User: A tryptophan in a loop stands out at this site on an alpha/beta hydrolase from Pseudolysinimonas kribbensis. I have the target and a 64-residue minibinder.

Target: MTAPALDSDAILWSASPEARPGRPLLLAMHGRVSGEQRLVTASASFPEDFVIAHLRGTRAEEGTWSWFAPDNERGDPRPEDASASAAAVLSWLETLPPAPLVGALGFSQGGAMALELLRHDPDRVRFAVNLGGYAVRGERARDAELRERRPPVFWGRGGLDHVIGPVAIDRTTAWLDRHATVTAHFYPRLRHTVSRREAADAGAFLQERLGR

Starting binder: MDEDDEDFDEEKFRRFLLRMIAVHLSDPEGGSTINLSFVAELLRALFNGPSDDDDSLIPSDDDD

A model of the two together, with the target as the first chain:
Amino acid sequence: MTAPALDSDAILWSASPEARPGRPLLLAMHGRVSGEQRLVTASASFPEDFVIAHLRGTRAEEGTWSWFAPDNERGDPRPEDASASAAAVLSWLETLPPAPLVGALGFSQGGAMALELLRHDPDRVRFAVNLGGYAVRGERARDAELRERRPPVFWGRGGLDHVIGPVAIDRTTAWLDRHATVTAHFYPRLRHTVSRREAADAGAFLQERLGR
Amino acid sequence: MDEDDEDFDEEKFRRFLLRMIAVHLSDPEGGSTINLSFVAELLRALFNGPSDDDDSLIPSDDDD
């Protein structure tokens, strides 16, 4: 019923307020039934140049948080639900002083959110890191523009990930092939999680964004 | 350069955790309340390191 809203008081920042101005900003978004702390240790592999804002999902689930309700347990949420959560994050982002570079990163549902932010505001959100997530179905208003711009996107997925099914994988592959410059990694023995290797590979991708 | 990926991050990982602890003990956003649950989680990671069972950096309760 109520439109989703981001709880800005729940954000776990990697830097004190006085250390944030003038630095690139990375938005980090956890998976479903989780919380803002979930990706903190994985982010230790990321370049220290980034100020990281670890966001809390907009949907409360009994002391845990998600970004939207899953549909059919196959990585196929309703596009309008994903768009509404993306709008909440972007509305919060508008309240911040401008950063010289903003990117989005997430795991599972949070990976889908990273792609949604890129799809909804590619002028503000300049790249995405999709860790074991997916592209949400349906055309977005700026997707045609992304087919030309092809922003950088990292996509890591595990060979033993039984949570994100083949339909979502096929959709994500097709979408990324058309709309992004993809750095893709397949980790044959990785389950639905983030490994040290994937975090390091994502860190290298992030390093390339900083001046490359 | 490094042939052993396991050695590369331990000191950096520890420094990262100490920095996060310092940020969240000394300057809580919007108030004087320290997020003790989060700080405790960071301290546990500092003493125990990342998960060593399957080289996972996050708990396995996401999207299951």

How do they fit together?

Advisor: Every structure and binding effect here is a prediction, not an experimental finding. The binder's second helix lies along the target from the tryptophan, Trp13, to Val40 and Ala44. Its third helix also meets Val40, and its acidic tail runs past target Arg196 and Arg38.

User: How would D9T, H24Y, D54Q and D55V in the binder change its engagement with the target?

Advisor: They greatly weaken predicted engagement, so the starting binder remains the working design. Binder His24 originally touches target Leu12 and hydrogen-bonds to the Trp13 backbone, while binder Asp55 pairs backbone to backbone with target Arg196. Binder Asp9 and Asp54 have no lasting partners. The variant cannot be placed reliably, and no single substitution can be blamed.

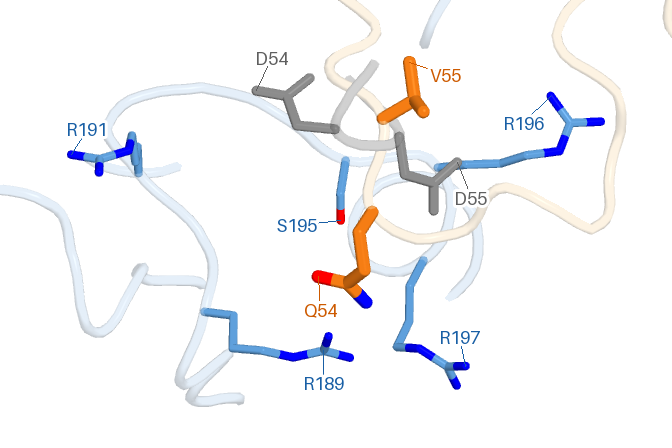
D55V and D54Q near target Arg189, Arg196 and Arg197, with old side chains gray, new ones orange and target residues blue. Each close-up shows one of several predicted models, with close polar atoms joined by dashes; some don't hold up in repeat predictions, and the text doesn't count them.

User: Tell me whether F13L, H24E, D27G and L57I affect binding.

Advisor: They seem to: predicted binding weakens, and they are dropped. In the working design, binder Phe13 rests on target Thr41 and Ala44, and binder Leu57 lies against target Ala42, Ser195 and Arg196. Removing binder Asp27 could ease repulsion from target Glu18, but His24 is replaced too. Without a dependable pose, the cause stays open.

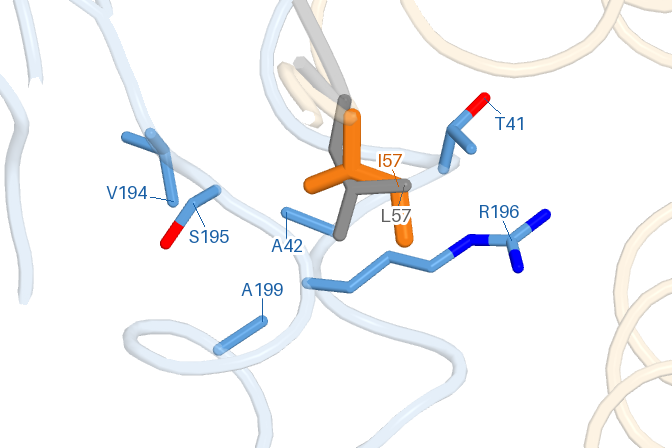
L57I among target Thr41, Ala42, Val194 and Arg196.

User: Is D4F better, worse or a tie?

Advisor: A predicted tie, so it is not kept. Asp4, in the binder's first helix, has no stable partner, whereas phenylalanine reaches target Ala200. That small nonpolar contact apparently adds little.

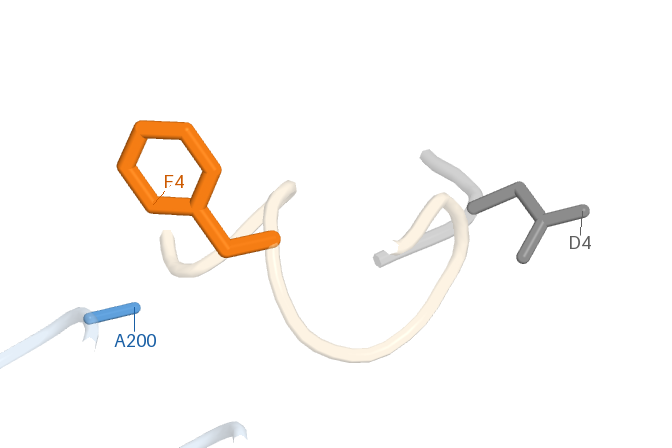
D4F beside target Ala200, with the old binder laid onto the new pose.

User: Is the E29R version a better binder than the working design?

Advisor: Yes, it is predicted to be better, and it becomes the working design. The binder's loop glutamate touches target Trp13 and pairs with Arg20; arginine instead forms a salt bridge with target Asp9. Binder Phe16 also gains contact with target Ser14 and Ile52, and binder Met20 with target Leu12. Some polar links disappear, including the salt bridge from binder Arg19 to target Glu48, so the benefit may reflect both the new charge pair and a resettled helix.

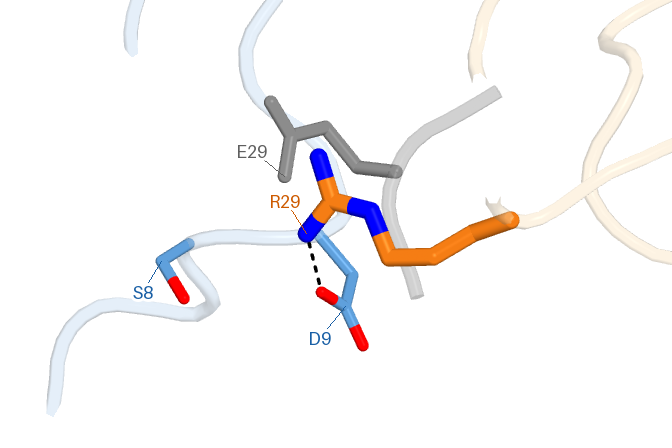
E29R near target Ser8 and Asp9, with the old binder laid onto the new pose.

User: How does a variant with F38M, P50N, D55A and D64E stack up?

Advisor: Far behind in the predictions, and it is discarded. Binder Phe38, in the third helix, covers target Leu12, Gln37 and Val40, while the other replaced residues make marginal contact at most. Exchanging a rigid ring for flexible methionine is a plausible cause, but it is not isolated and the variant's pose is uncertain.

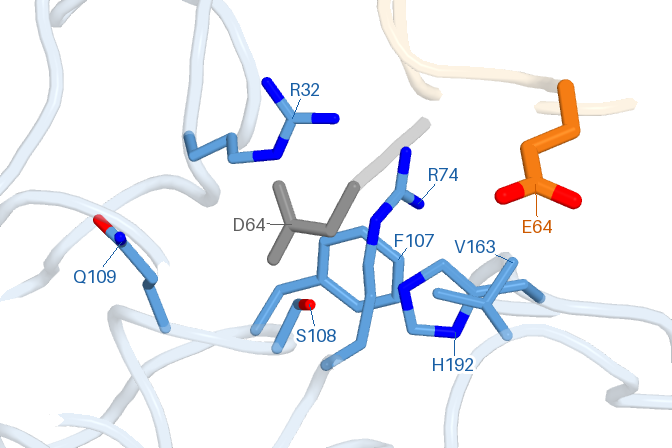
D64E near target Arg32, Phe107 and Val163, with the variant laid onto the earlier design's pose.

User: What would N35S do to engagement?

Advisor: It sharply weakens predicted engagement, so Asn35 stays. This binder loop residue only grazes target Glu36, and serine finds no lasting partner. Elsewhere, binder Phe16, Met20 and Val23 lose contact with target Ser14, Leu12 and Trp13, respectively. The local contact cannot explain so large an effect; perhaps asparagine helps shape the loop that positions the helices.

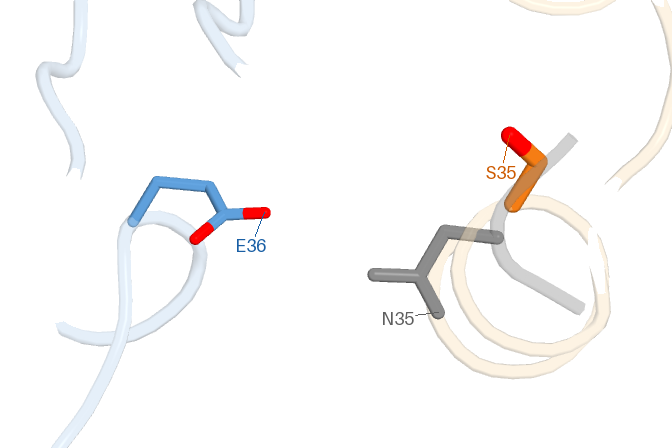
N35S beside target Glu36.

User: Do K12I, F16H, R19Y and L42F affect binding?

Advisor: They appear to: modelled binding is much weaker, and none is kept. In the working design, binder Lys12 hydrogen-bonds to the backbone of target Ser45 and Phe46, which an isoleucine side chain cannot do. Binder Phe16 spans target Val40, Ala44 and Ile52, binder Leu42 meets Val40, and binder Arg19 brushes target Glu48. No trustworthy pose emerges to show which change matters.

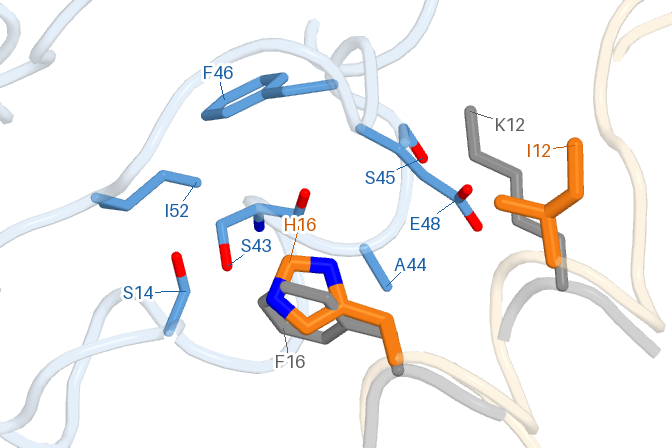
F16H and K12I near target Ala44, Ser45, Phe46 and Ile52.

User: How would you tag P59D: better, worse or tie?

Advisor: Tie, by prediction, and Pro59 stays. The binder's tail proline rests against target Arg38, and aspartate replaces that contact with a salt bridge. An exposed charge pair competes with water, which may be why the exchange brings no advantage.

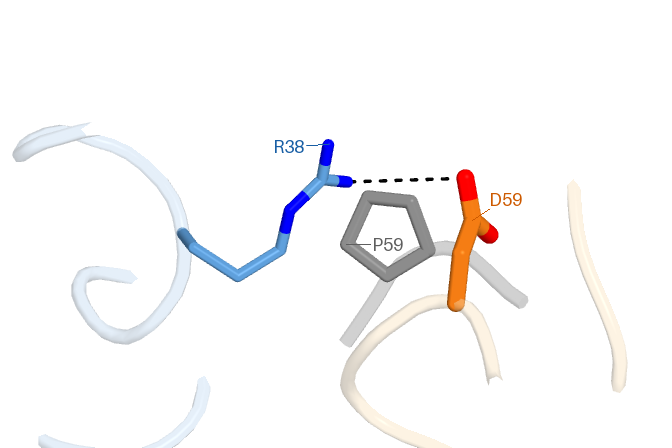
P59D beside target Arg38.

User: Do M20Y, I58L, D62P and D64R make a better binder?

Advisor: No, a far poorer one in the predictions, so the working design stands. Binder Met20 fits among target Leu12, Trp13, Ser14 and Val40. Tyrosine gains a hydrogen bond to target His54 but loses Leu12, and binder Phe16 leaves Val40, suggesting that the ring crowds this patch. Binder Leu58 misses target Leu39, which isoleucine reaches. Binder Pro62 finds no partner, and binder Arg64 bonds through its backbone to target Arg32. Their separate effects are unresolved.

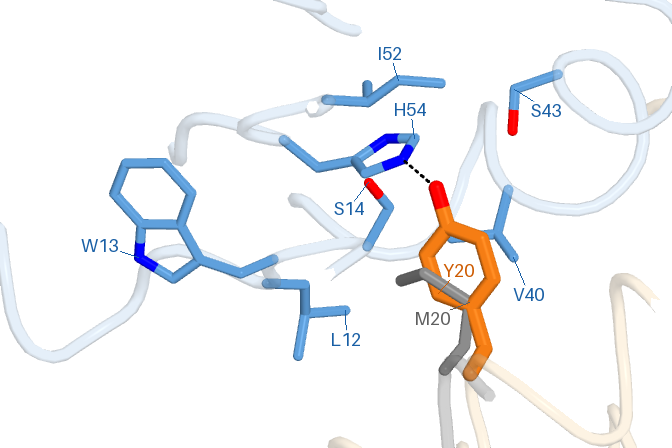
M20Y among target Leu12, Trp13, Val40 and His54.

User: Where does the combination of P50A, L57R, I58V and D63H stand?

Advisor: Roughly level in predicted binding, and it is not adopted. The pose shifts: binder Arg57 loses leucine's hold around target Ala42 and Val194, and binder Val58 loses isoleucine's contacts with target Arg38, Leu39 and Phe107. Binder positions 50 and 63 remain peripheral. The contacts do not explain why such losses are tolerated.

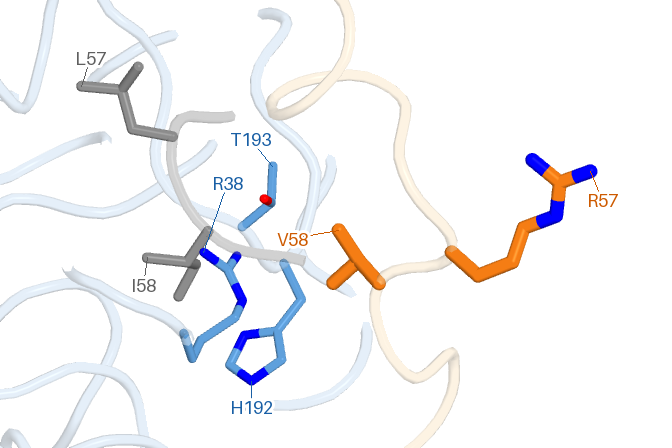
L57R and I58V near target Arg38, His192 and Thr193, with the old binder laid onto the new pose.

User: How would F16I, D54S, P59L and D64Y change engagement?

Advisor: They leave predicted engagement about unchanged and are set aside. Binder Ile16 meets only target Ala44 and Glu48, giving up phenylalanine's wider reach. Binder Leu59 contacts target Gln37 and Thr41 and adds backbone hydrogen bonds to Arg38, while binder Ser54 and Tyr64 only skim the surface. Gains and losses may cancel.

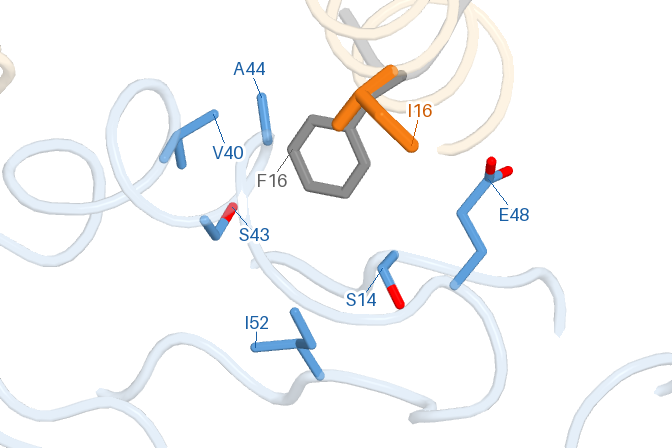
F16I near target Val40, Ala44, Glu48 and Ile52.

User: Tell me whether M20S affects binding.

Advisor: It seems to: predicted binding weakens, so Met20 stays. Serine scarcely reaches target Val40 and leaves methionine's contacts with Leu12, Trp13 and Ser14 behind. Binder Lys12 also loses its hydrogen bonds to the target backbone. A short polar side chain probably leaves this largely nonpolar patch underfilled.

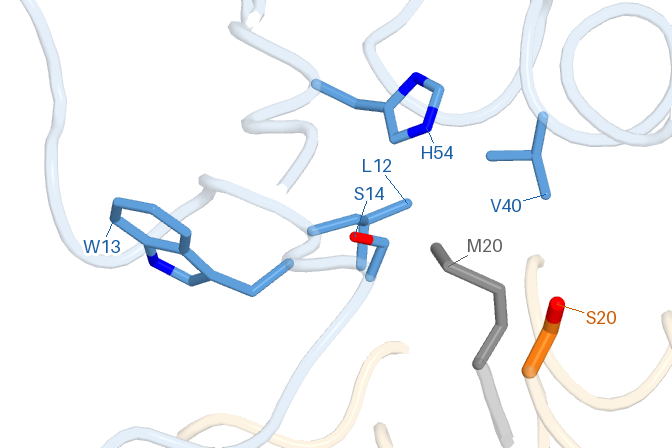
M20S among target Leu12, Trp13, Ser14 and Val40.

User: Better, worse or tie for D7G, F16V, S51P and I58L?

Advisor: Better, as modelled, and all four join the working design. Binder Pro51 makes a backbone hydrogen bond to target Arg196 that serine lacks, and binder Asp53 now engages target Arg196 and Arg197. Proline may steady the tail. Binder Leu58 keeps most of isoleucine's contacts, this time including target Leu39. Binder Val16 covers less than phenylalanine, meeting target Ala44 and Glu48, and position 7 stays off the interface. The credit belongs to the set.

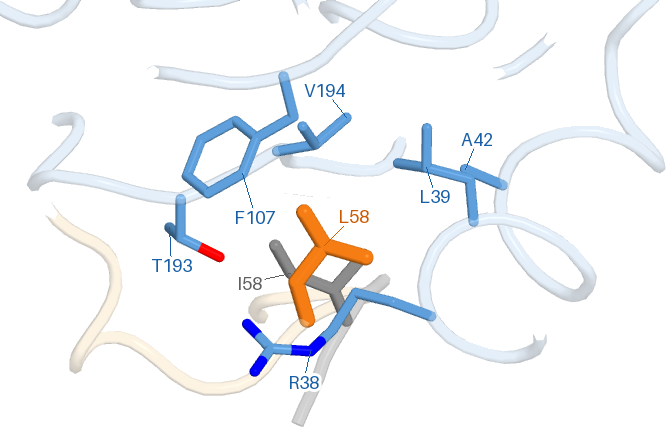
I58L among target Arg38, Leu39, Phe107 and Val194.

User: Does P59L alone give a better binder than this working design?

Advisor: Yes, it is expected to bind better, and it is carried forward. Where proline only leans on target Arg38, leucine also lies against Gln37 and Thr41, and its backbone hydrogen-bonds to Arg38 and Thr41. Unlike proline, leucine has a backbone NH to donate. Aspartate has one too yet only tied in an earlier background, so the nonpolar side chain probably contributes. The earlier tie involving P59L may reflect its companion substitutions or that different background.

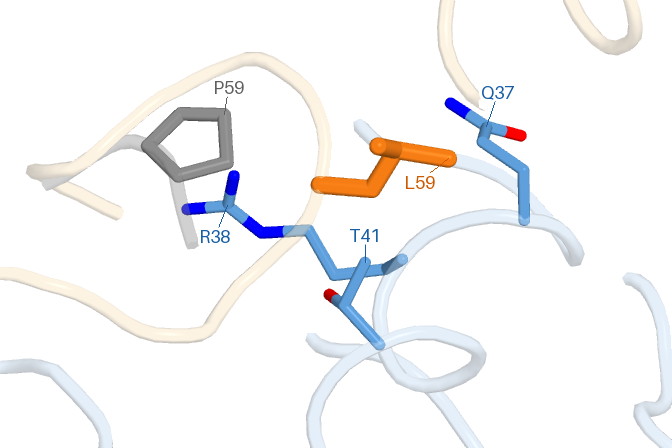
P59L beside target Gln37, Arg38 and Thr41, with the old binder laid onto the new pose.

User: How do L17F, R29E, F38L and L58V compare with the working design?

Advisor: Far behind it in predicted binding, so they are dropped. R29E undoes an earlier gain, placing an acid where arginine pairs with target Asp9. The other substitutions enlarge binder Leu17 against target Thr41, shrink binder Phe38 over target Leu12 and Val40, and shorten binder Leu58 beside target Leu39 and Phe107. The variant has no reliable pose, so their shares are unknown.

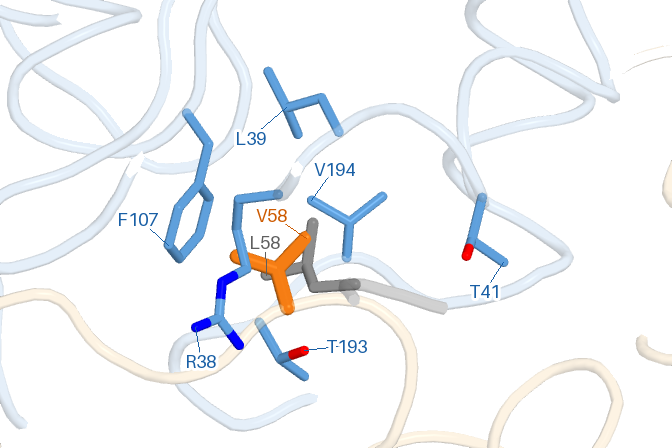
L58V among target Arg38, Leu39, Phe107 and Val194.

User: Which design comes out best overall?

Advisor: The one carrying D7G, F16V, E29R, S51P, I58L and P59L. It is predicted to bind far better than the starting binder, with a confidently modelled interface.

Final binder: MDEDDEGFDEEKFRRVLLRMIAVHLSDPRGGSTINLSFVAELLRALFNGPPDDDDSLLLSDDDD

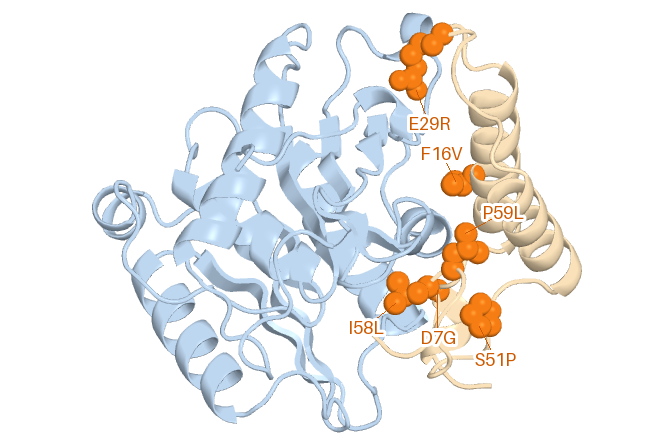
The whole final complex, with the target pale blue, the binder pale orange and side chains that differ from the start as orange spheres.

User: What does this target want from a binder?

Advisor: The predictions favor nonpolar cover over target Leu12, Trp13, Val40, Thr41 and Ala44, supplied by binder Phe13, Met20, Phe38 and their neighbors. Methionine at 20 has direct support, while the phenylalanines are tested only in groups. Position 16 can be smaller, with valine serving.

Around that patch, they favor binder Arg29 facing target Asp9, and the best design also sets binder Arg15 and Arg19 against target Glu48. In the tail, Leu59 supplies both nonpolar contact and backbone hydrogen bonds at target Arg38 and Thr41. Binder Leu57 and Leu58 lie around target Val194, though one variant tolerates their replacement, and binder Asp53 and Asp54 meet target Arg196 and Arg189.

The predictions argue against serine at binder positions 20 or 35, an acid at 29 and, less certainly, a bulky ring at 20. An added contact, as with D4F or P59D, is not enough by itself to improve predicted binding.